# Tuning a minibinder against a Vibrio outer membrane protein

The target was an outer membrane protein beta-barrel domain-containing protein from Vibrio.

Target sequence: MKKIMLACSTLLLSQPVFAEKMGELPNYFYLGAGTIAFDVSAYGDNSGSELSTPNFTIGFGKNFNEHVAVEGLFRYTQNEVTNSTAGTSLNLDYYQAGVSALLSTGNLGDTPISLFGRLSGLITQANMYDVTNNAVKISEEAGMIFNVGGGLGWDMGQNFWLKAEYVYSFADAGFDDFYDKYSGFQLSIGKQF

Starting minibinder: SEEEGVEVMKAMGKAMLKFASSKNNPNIKEAMKKMLKLAKAFMPGDDELKEVFEELIEYLEEN

The two are predicted to dock like this:
């Protein structure tokens, strides 16, 4: 909990510096939800045990044009992992905050549809709890996890949009003991202001 | 109309919150409330987005 509060506080305090380096305020916001599934192989025998649980994302950023954006985001994911050989289960909370670069085709022809890719760097605080008692933290780790994603965007008009995205982790830095390989589907709705 | 976008975002936001909290785990709801309150405090004066955040926070408090 202290590390999550510290990470949130650090991001809040760095907002003026981020805006100053960008030269202006962010011009869009979005929220999203989806599922993320972790590769549990790092916990030994994962006899096909793969848990897919919901996540929640908020993000804000700046569209420089119809093709390029930079954004900051927060993501929360909870996952339950079962080791079928040991007969044990663990709850994992992943709090993530970081930045993304987004590349888009813009609307294809006269359609409201676009294709996009995303590259993200996320400070990640992972917490592990006993599945029978979410108040008892067993372990924790903090580090960086890097994501790549892509999908479809829908221009809803009036500065609103939807995006459907598939995301997967491809690297980490300083995140050695907890799961750092995952993938998932996300749906987001956003507004440019 | 201009109001249609706001209502879609509210409806989609509620559906996303309901989906994300489908596990009966208070940590998820608490995390989502904190994230929405942060987003509301960070937004630079867009009244439509503030209205969306307020409605979504209220939804979590009621559900």
């Amino acid at each position: 909990m202290k590390k999550i509060m510290l990470a949130c506080s650090t991001l809040l305090l760095s907002q003026p510096v981020f805006a100053e380096k960008m030269g202006e305020l962010p011009n869009y916001f979005y929220l999203g939800a989806g599922t993320i599934a972790f590769d549990v192989s790092a916990y030994g025998d994962n006899s096909g045990s793969e848990l897919s649980t919901p996540n929640f994302t908020i993000g804000f950023g700046k569209n420089f044009n119809e093709h390029v954006a930079v954004e900051g985001l927060f993501r929360y994911t909870q996952n339950e992992v079962t080791n079928s050989t040991a007969g044990t289960s663990l709850n994992l909370d992943y709090y993530q905050a970081g930045v993304s670069a987004l590349l888009s085709t813009g609307n294809l022809g006269d359609t409201p549809i676009s294709l996009f890719g995303r590259l993200s760097g996320l400070i990640t605080q992972a917490n592990m709890y006993d599945v029978t008692n979410n108040a008892v933290k067993i372990s924790e780790e903090a580090g960086m996890i890097f994501n790549v994603g892509g999908g479809l965007g829908w221009d809803m008009g009036q500065n609103f949009w939807l995006k459907a995205e598939y995301v997967y982790s491809f690297a980490d830095a300083g995140f050695d003991d907890f799961y750092d390989k995952y993938s998932g589907f996300q749906l987001s709705i956003g507004k440019q202001f | 109309s201009e109001e249609e976008g706001v209502e879609v975002m509210k409806a989609m936001g509620k559906a996303m919150l309901k989906f994300a909290s489908s596990k009966n785990n208070p940590n998820i709801k608490e995390a989502m409330k904190k994230m929405l309150k942060l987003a509301k405090a960070f937004m630079p004066g867009d009244d439509e987005l503030k209205e969306v955040f307020e409605e979504l926070i209220e939804y979590l408090e009621e559900n």

All structures and binding outcomes here came from a prediction model and were not measured.

## Helix 1 and the target's strands

V6Y was predicted to strengthen binding greatly. The binder's Val6 had only grazed target Phe160, whereas Tyr6 rested against both Phe160 and Lys191, and binder Glu2 gained a salt bridge to that lysine. The larger ring probably filled space that valine could not reach. This mutant became the reference, the design on which new mutations were made and judged.

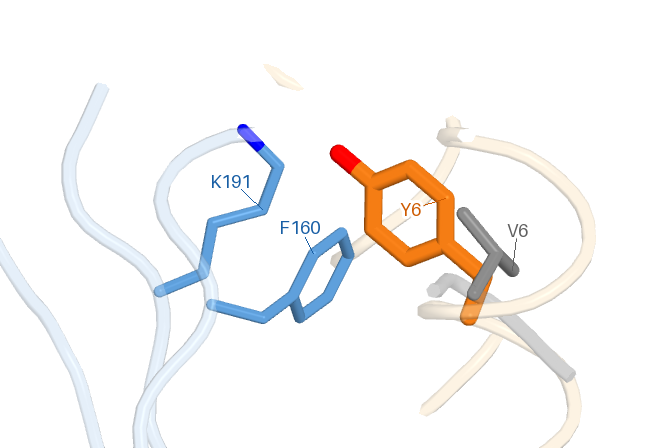
V6Y beside target Phe160 and Lys191, with the old side chain gray, the new one orange and target residues blue. Dashes in these pictures mark polar contacts in a single prediction; the description keeps to bonds found in a majority of the models.

A20M was expected to enhance affinity and was carried forward. Ala20 had scarcely reached the target's Pro54, Asn55 and Phe56. Methionine settled against all three, suggesting that a long, flexible, nonpolar side chain closed a gap.

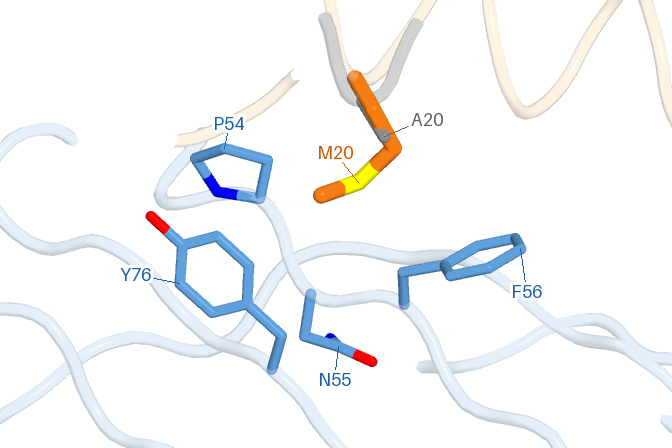
A20M with target Pro54, Asn55, Phe56 and Tyr76.

## Helix 2 and its flanking loops

P44F was predicted to leave binding about the same, so it was not kept. The loop proline had touched target Phe29 and Phe193, while phenylalanine met target Leu25 instead, perhaps an even trade of hydrophobic contacts.

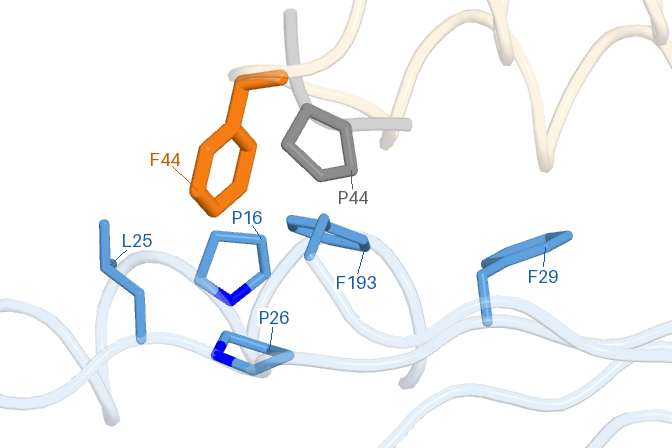
P44F near target Leu25, Phe29 and Phe193.

N27E+L38F+A39G was expected to hurt badly and was dropped. Asn27 had hydrogen-bonded to the backbone of target Asn134, whereas Glu27 put a negative charge near target Asp93. Binder Phe38 kept leucine's contact with target Phe74, but Gly39 lost alanine's contact with target Ile58. Charge repulsion and a helix-loosening glycine were both plausible causes, though neither was tested alone.

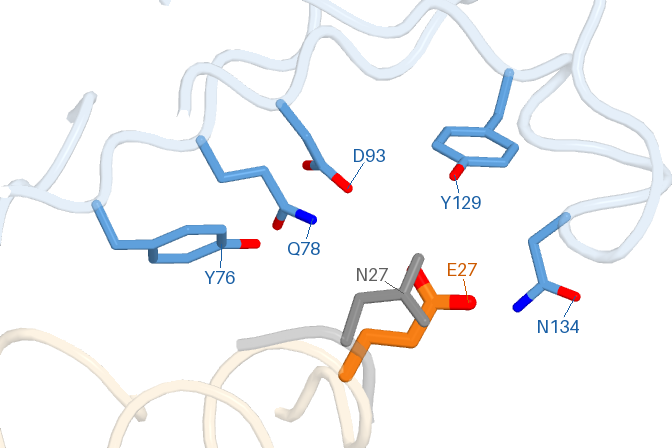
N27E near target Asp93, Tyr129 and Asn134.

M35V was predicted to weaken binding sharply, and methionine stayed. Met35 had stretched across the target's Phe56, Thr57, Ile58, Phe74, Arg75 and Tyr76, of which valine retained only Ile58. A short, branched side chain apparently could not span these neighboring strands.

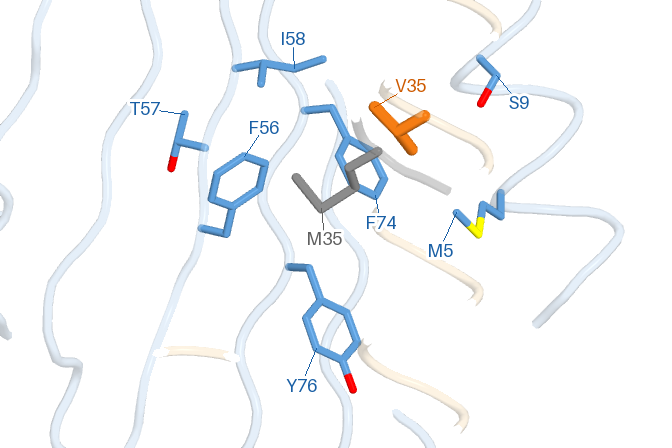
M35V among target Phe56, Ile58, Phe74 and Tyr76.

K23H+L49V was expected to help, and it became the reference. Like the lysine before it, His23 lay against target Pro54, but it added a hydrogen bond to target Ser52. On binder helix 3, Val49 kept leucine's contact with target Phe29 and gave up Phe193. The new bond may have contributed, but the two mutations were not separated.

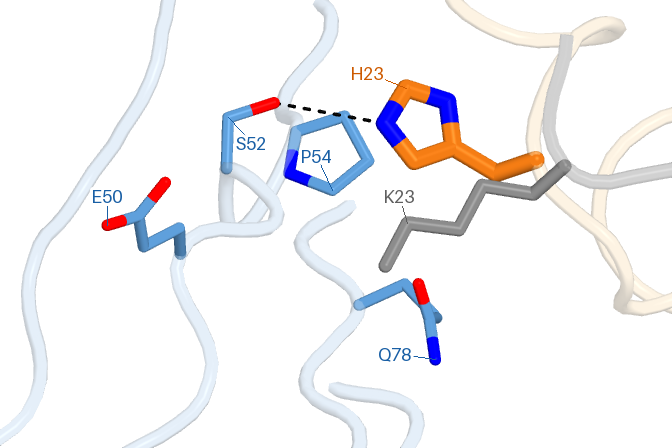
K23H with target Ser52 and Pro54.

With N27K, predicted affinity hardly moved, and the reference stood. Asn27, by now hydrogen-bonded to target Asp93, gave way to a lysine that touched target Tyr129 and bonded to the backbone of target Asn134. Binder Asn25 also switched to Asn134, leaving target Gln78, Asn91 and Asp93. One polar network seemed to replace another of similar value.

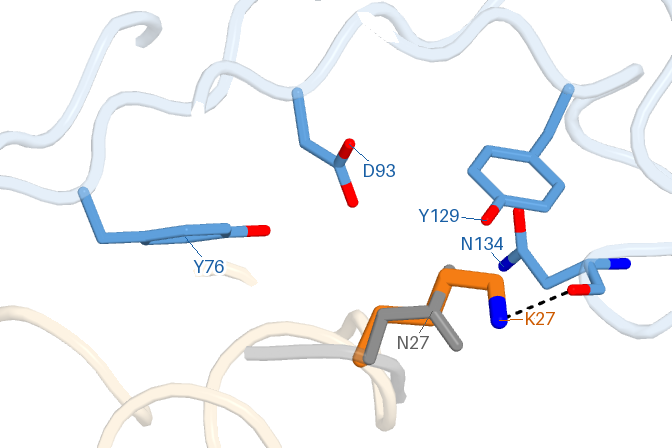
N27K with target Asp93, Tyr129 and Asn134.

## Helix 1 and the connecting loops

M9Y+M43I was expected to reduce affinity and was set aside. Met9 had nestled against target Phe29, Ile189 and Gly190. Tyrosine kept the latter two, bonded to the Phe29 backbone and reached target Leu31, Phe160 and Lys191. Binder Ile43 held on to target Phe29 but lost methionine's contact with Phe60. Elsewhere, binder Met16 left target Phe56, and binder Asn25 lost its bond to target Asp93. This mix of gains and losses did not clearly explain the result.

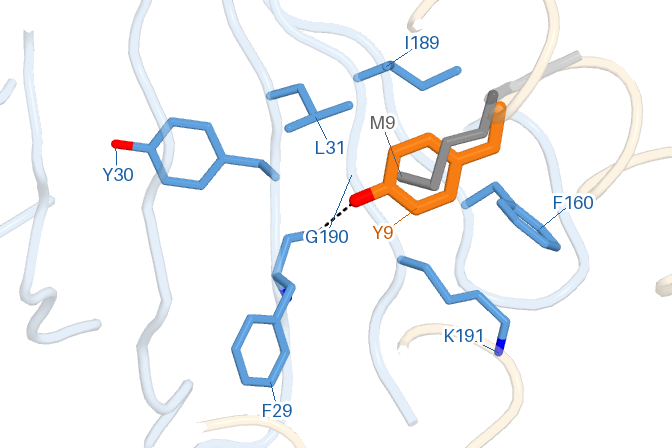
M9Y among target Phe29, Leu31, Phe160, Ile189 and Lys191.

G5K+N25D+I28L was predicted to weaken binding severely and was discarded. The mutant could not be placed reliably on the target, so its contacts were unknown. In the reference, Gly5 skimmed target Phe160, Asn25 bonded to target Asp93, and Ile28 leaned on target Tyr76 and Gln78. Setting one aspartate beside another may have caused repulsion, but any of the mutations could have been responsible.

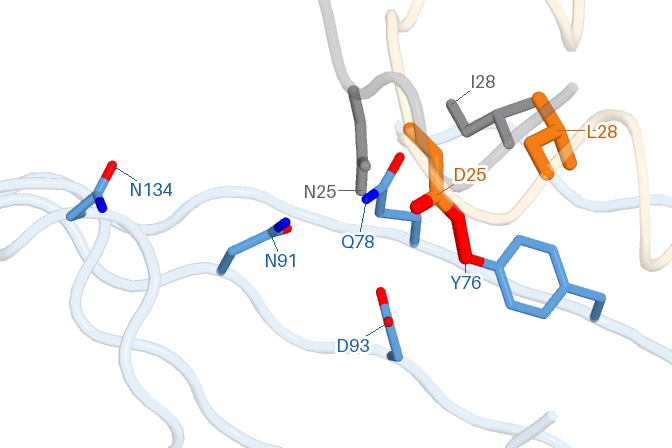
N25D and I28L near target Tyr76, Gln78, Asn91 and Asp93.

V8I was expected to make little difference and was not adopted. Both side chains touched target Met156, and the extra carbon found no new partner.

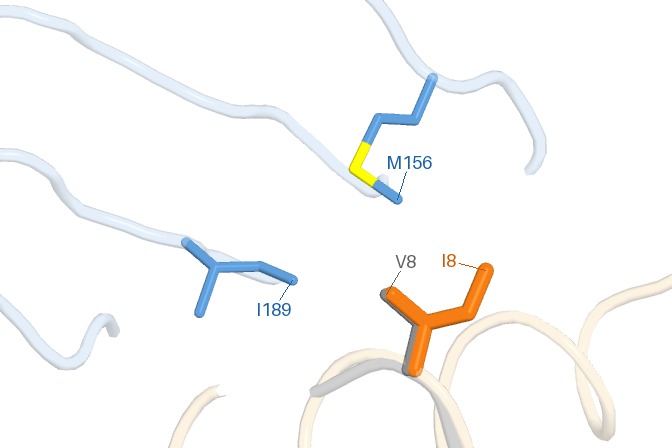
V8I beside target Met156 and Ile189.

For Y6S, the prediction was much weaker binding, so tyrosine remained. Serine lost the ring's contact with target Phe160 and only brushed Lys191. Since serine also carries a hydroxyl, tyrosine's value probably lay in its reach and aromatic surface.

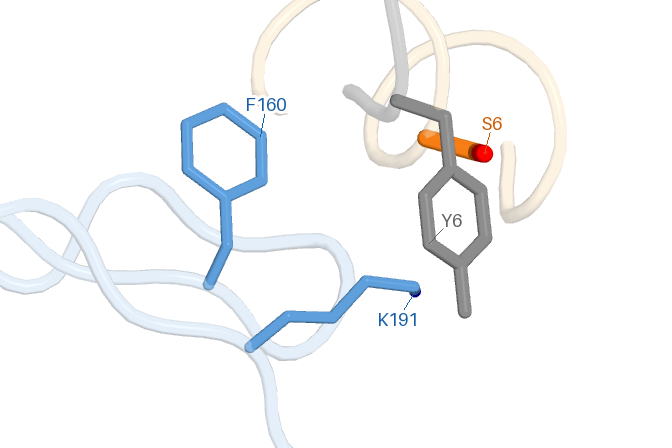
Y6S beside target Phe160 and Lys191.

## Helix 2 and the target's aromatic patch

F42M was predicted to have little effect on binding and was left out. Phe42 had touched target Leu13, while methionine met target Gln15, Phe60 and Phe74. Having more neighbors brought no evident benefit.

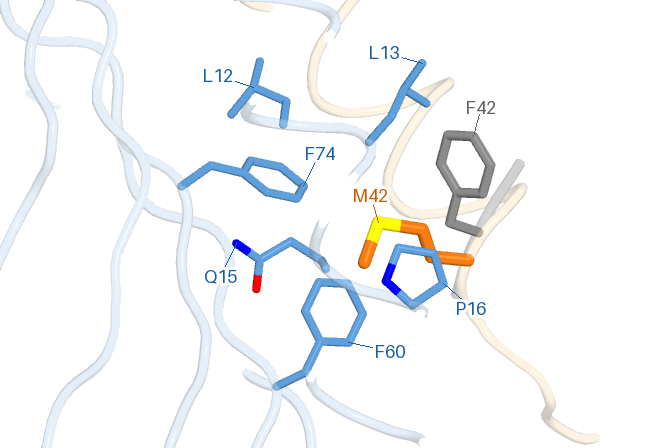
F42M among target Leu13, Gln15, Phe60 and Phe74.

I28T was expected neither to help nor to hurt, leaving the reference unchanged. Threonine preserved isoleucine's contact with target Tyr76 and turned its packing against target Gln78 into a hydrogen bond. This partly polar spot appeared to accept either chemistry.

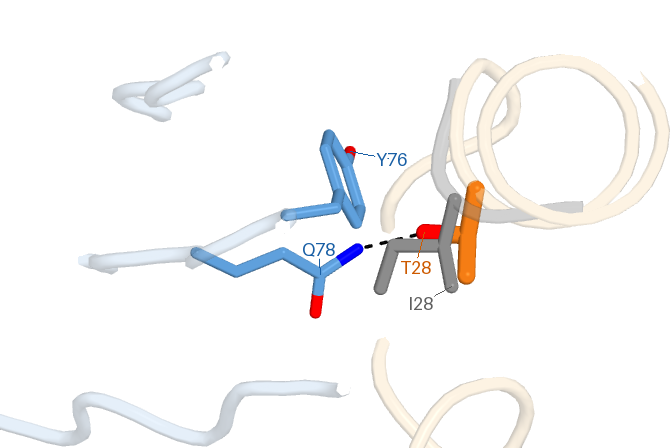
I28T with target Tyr76 and Gln78.

E2N+I28T+M32D left predicted affinity roughly level and was not retained. Asn2 replaced glutamate's salt bridge to target Lys191 with a hydrogen bond and lost target Phe160, while binder Thr28 again bonded to target Gln78. Binder Asp32 still touched target Phe56 but lost methionine's contact with Tyr76. The contacts did not explain why a charge was tolerated beside that phenylalanine.

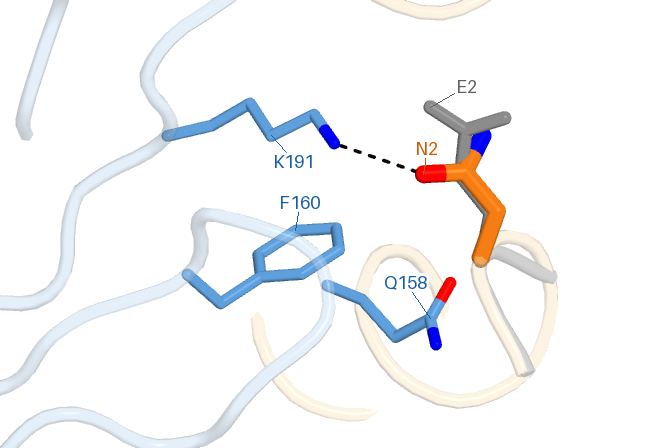
E2N near target Gln158, Phe160 and Lys191.

L17H+M35I was expected to reduce affinity greatly and was rejected. Leu17 had rested on target Phe56, but histidine found no stable partner. Binder Ile35 reached target Phe56 and Phe74 while losing Ile58, Arg75 and Tyr76. That shrinking footprint echoed M35V, although His17 may have shared the blame.

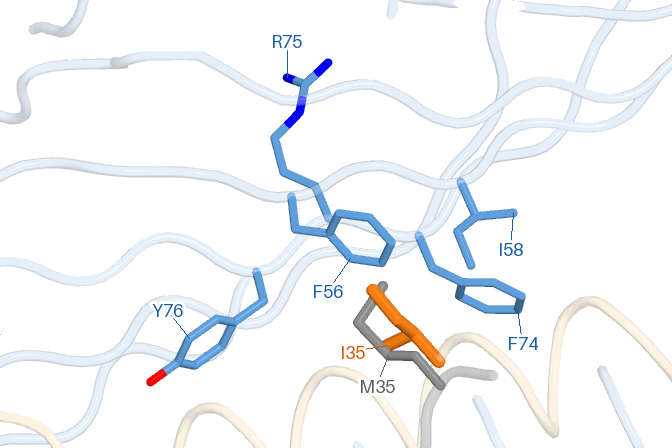
M35I among target Phe56, Ile58, Phe74, Arg75 and Tyr76.

M32L+F42M+M43A was predicted to strengthen binding and became the reference. Leu32 kept target Phe56 but let go of Tyr76, residue 42 moved from target Leu13 to Phe74, and Ala43 kept target Phe60 but released Phe29. On binder helix 3, Val49, Val52 and Phe53 gained contacts with target Phe193, Phe29 and Phe60, respectively, though Phe53 left target Leu31. Trimming bulk may have let that helix settle differently. F42M alone had been neutral, so the gain presumably needed at least one of its companions.

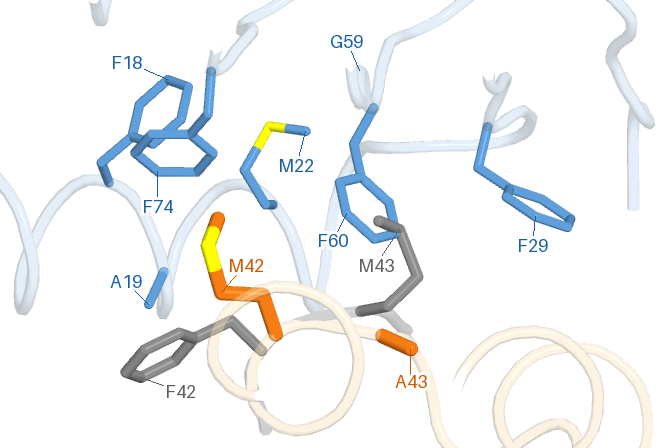
F42M and M43A near target Phe29, Phe60 and Phe74.

Y6N+A31F+M35I was expected to hurt severely and was not kept. No trustworthy arrangement of the complex emerged. The mutations removed Tyr6, which had covered target Phe160 and Lys191, and the far-reaching Met35, both already sensitive to replacement. A phenylalanine may also have crowded the spot where binder Ala31 met target Tyr76 and Tyr95.

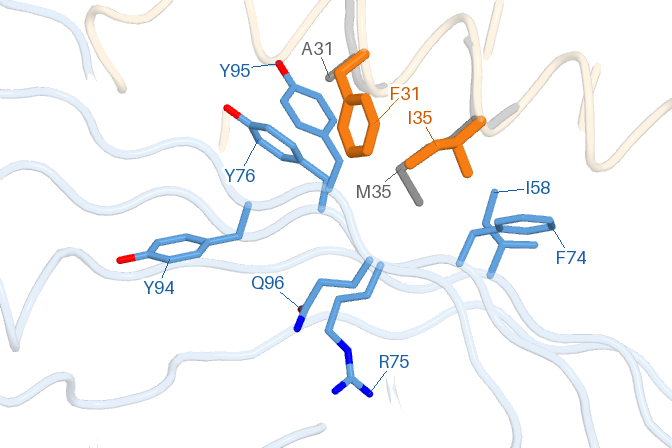
M35I and A31F, with the mutant laid onto the reference's pose, near target Ile58, Phe74, Tyr76 and Tyr95.

## The whole interface

The best design combined V6Y+A20M+K23H+M32L+F42M+M43A+L49V and was predicted to bind far more strongly than the start, with a confidently modelled interface.

Final sequence: SEEEGYEVMKAMGKAMLKFMSSHNNPNIKEALKKMLKLAKAMAPGDDEVKEVFEELIEYLEEN

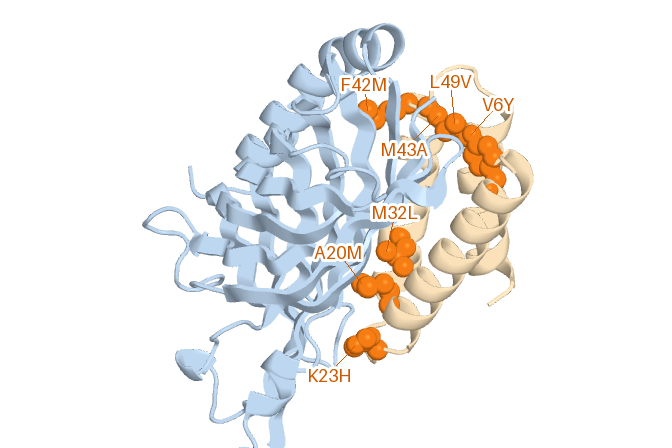
The final complex, with the target pale blue, the binder pale orange and side chains that differ from the start as orange spheres.

The predictions favored broad hydrophobic coverage of the target's strands, and single mutations singled out three binder positions. Position 6 did best with an aromatic tyrosine against target Phe160 and Lys191. Positions 20 and 35 did best with long, flexible methionines, the first over target Pro54 to Phe56 and the second spanning target Phe56, Ile58, Phe74 and Tyr76. Histidine at 23 and smaller nonpolar side chains at 32, 42, 43 and 49 were favored only as parts of combinations, while positions 8, 28 and 44 each tolerated a substitution.

The predictions argued against small polar residues at 6 and beta-branched ones at 35. More tentatively, since these came with other mutations, they disfavored acidic residues at 25 or 27, where neutral asparagines could hydrogen-bond to target Asp93.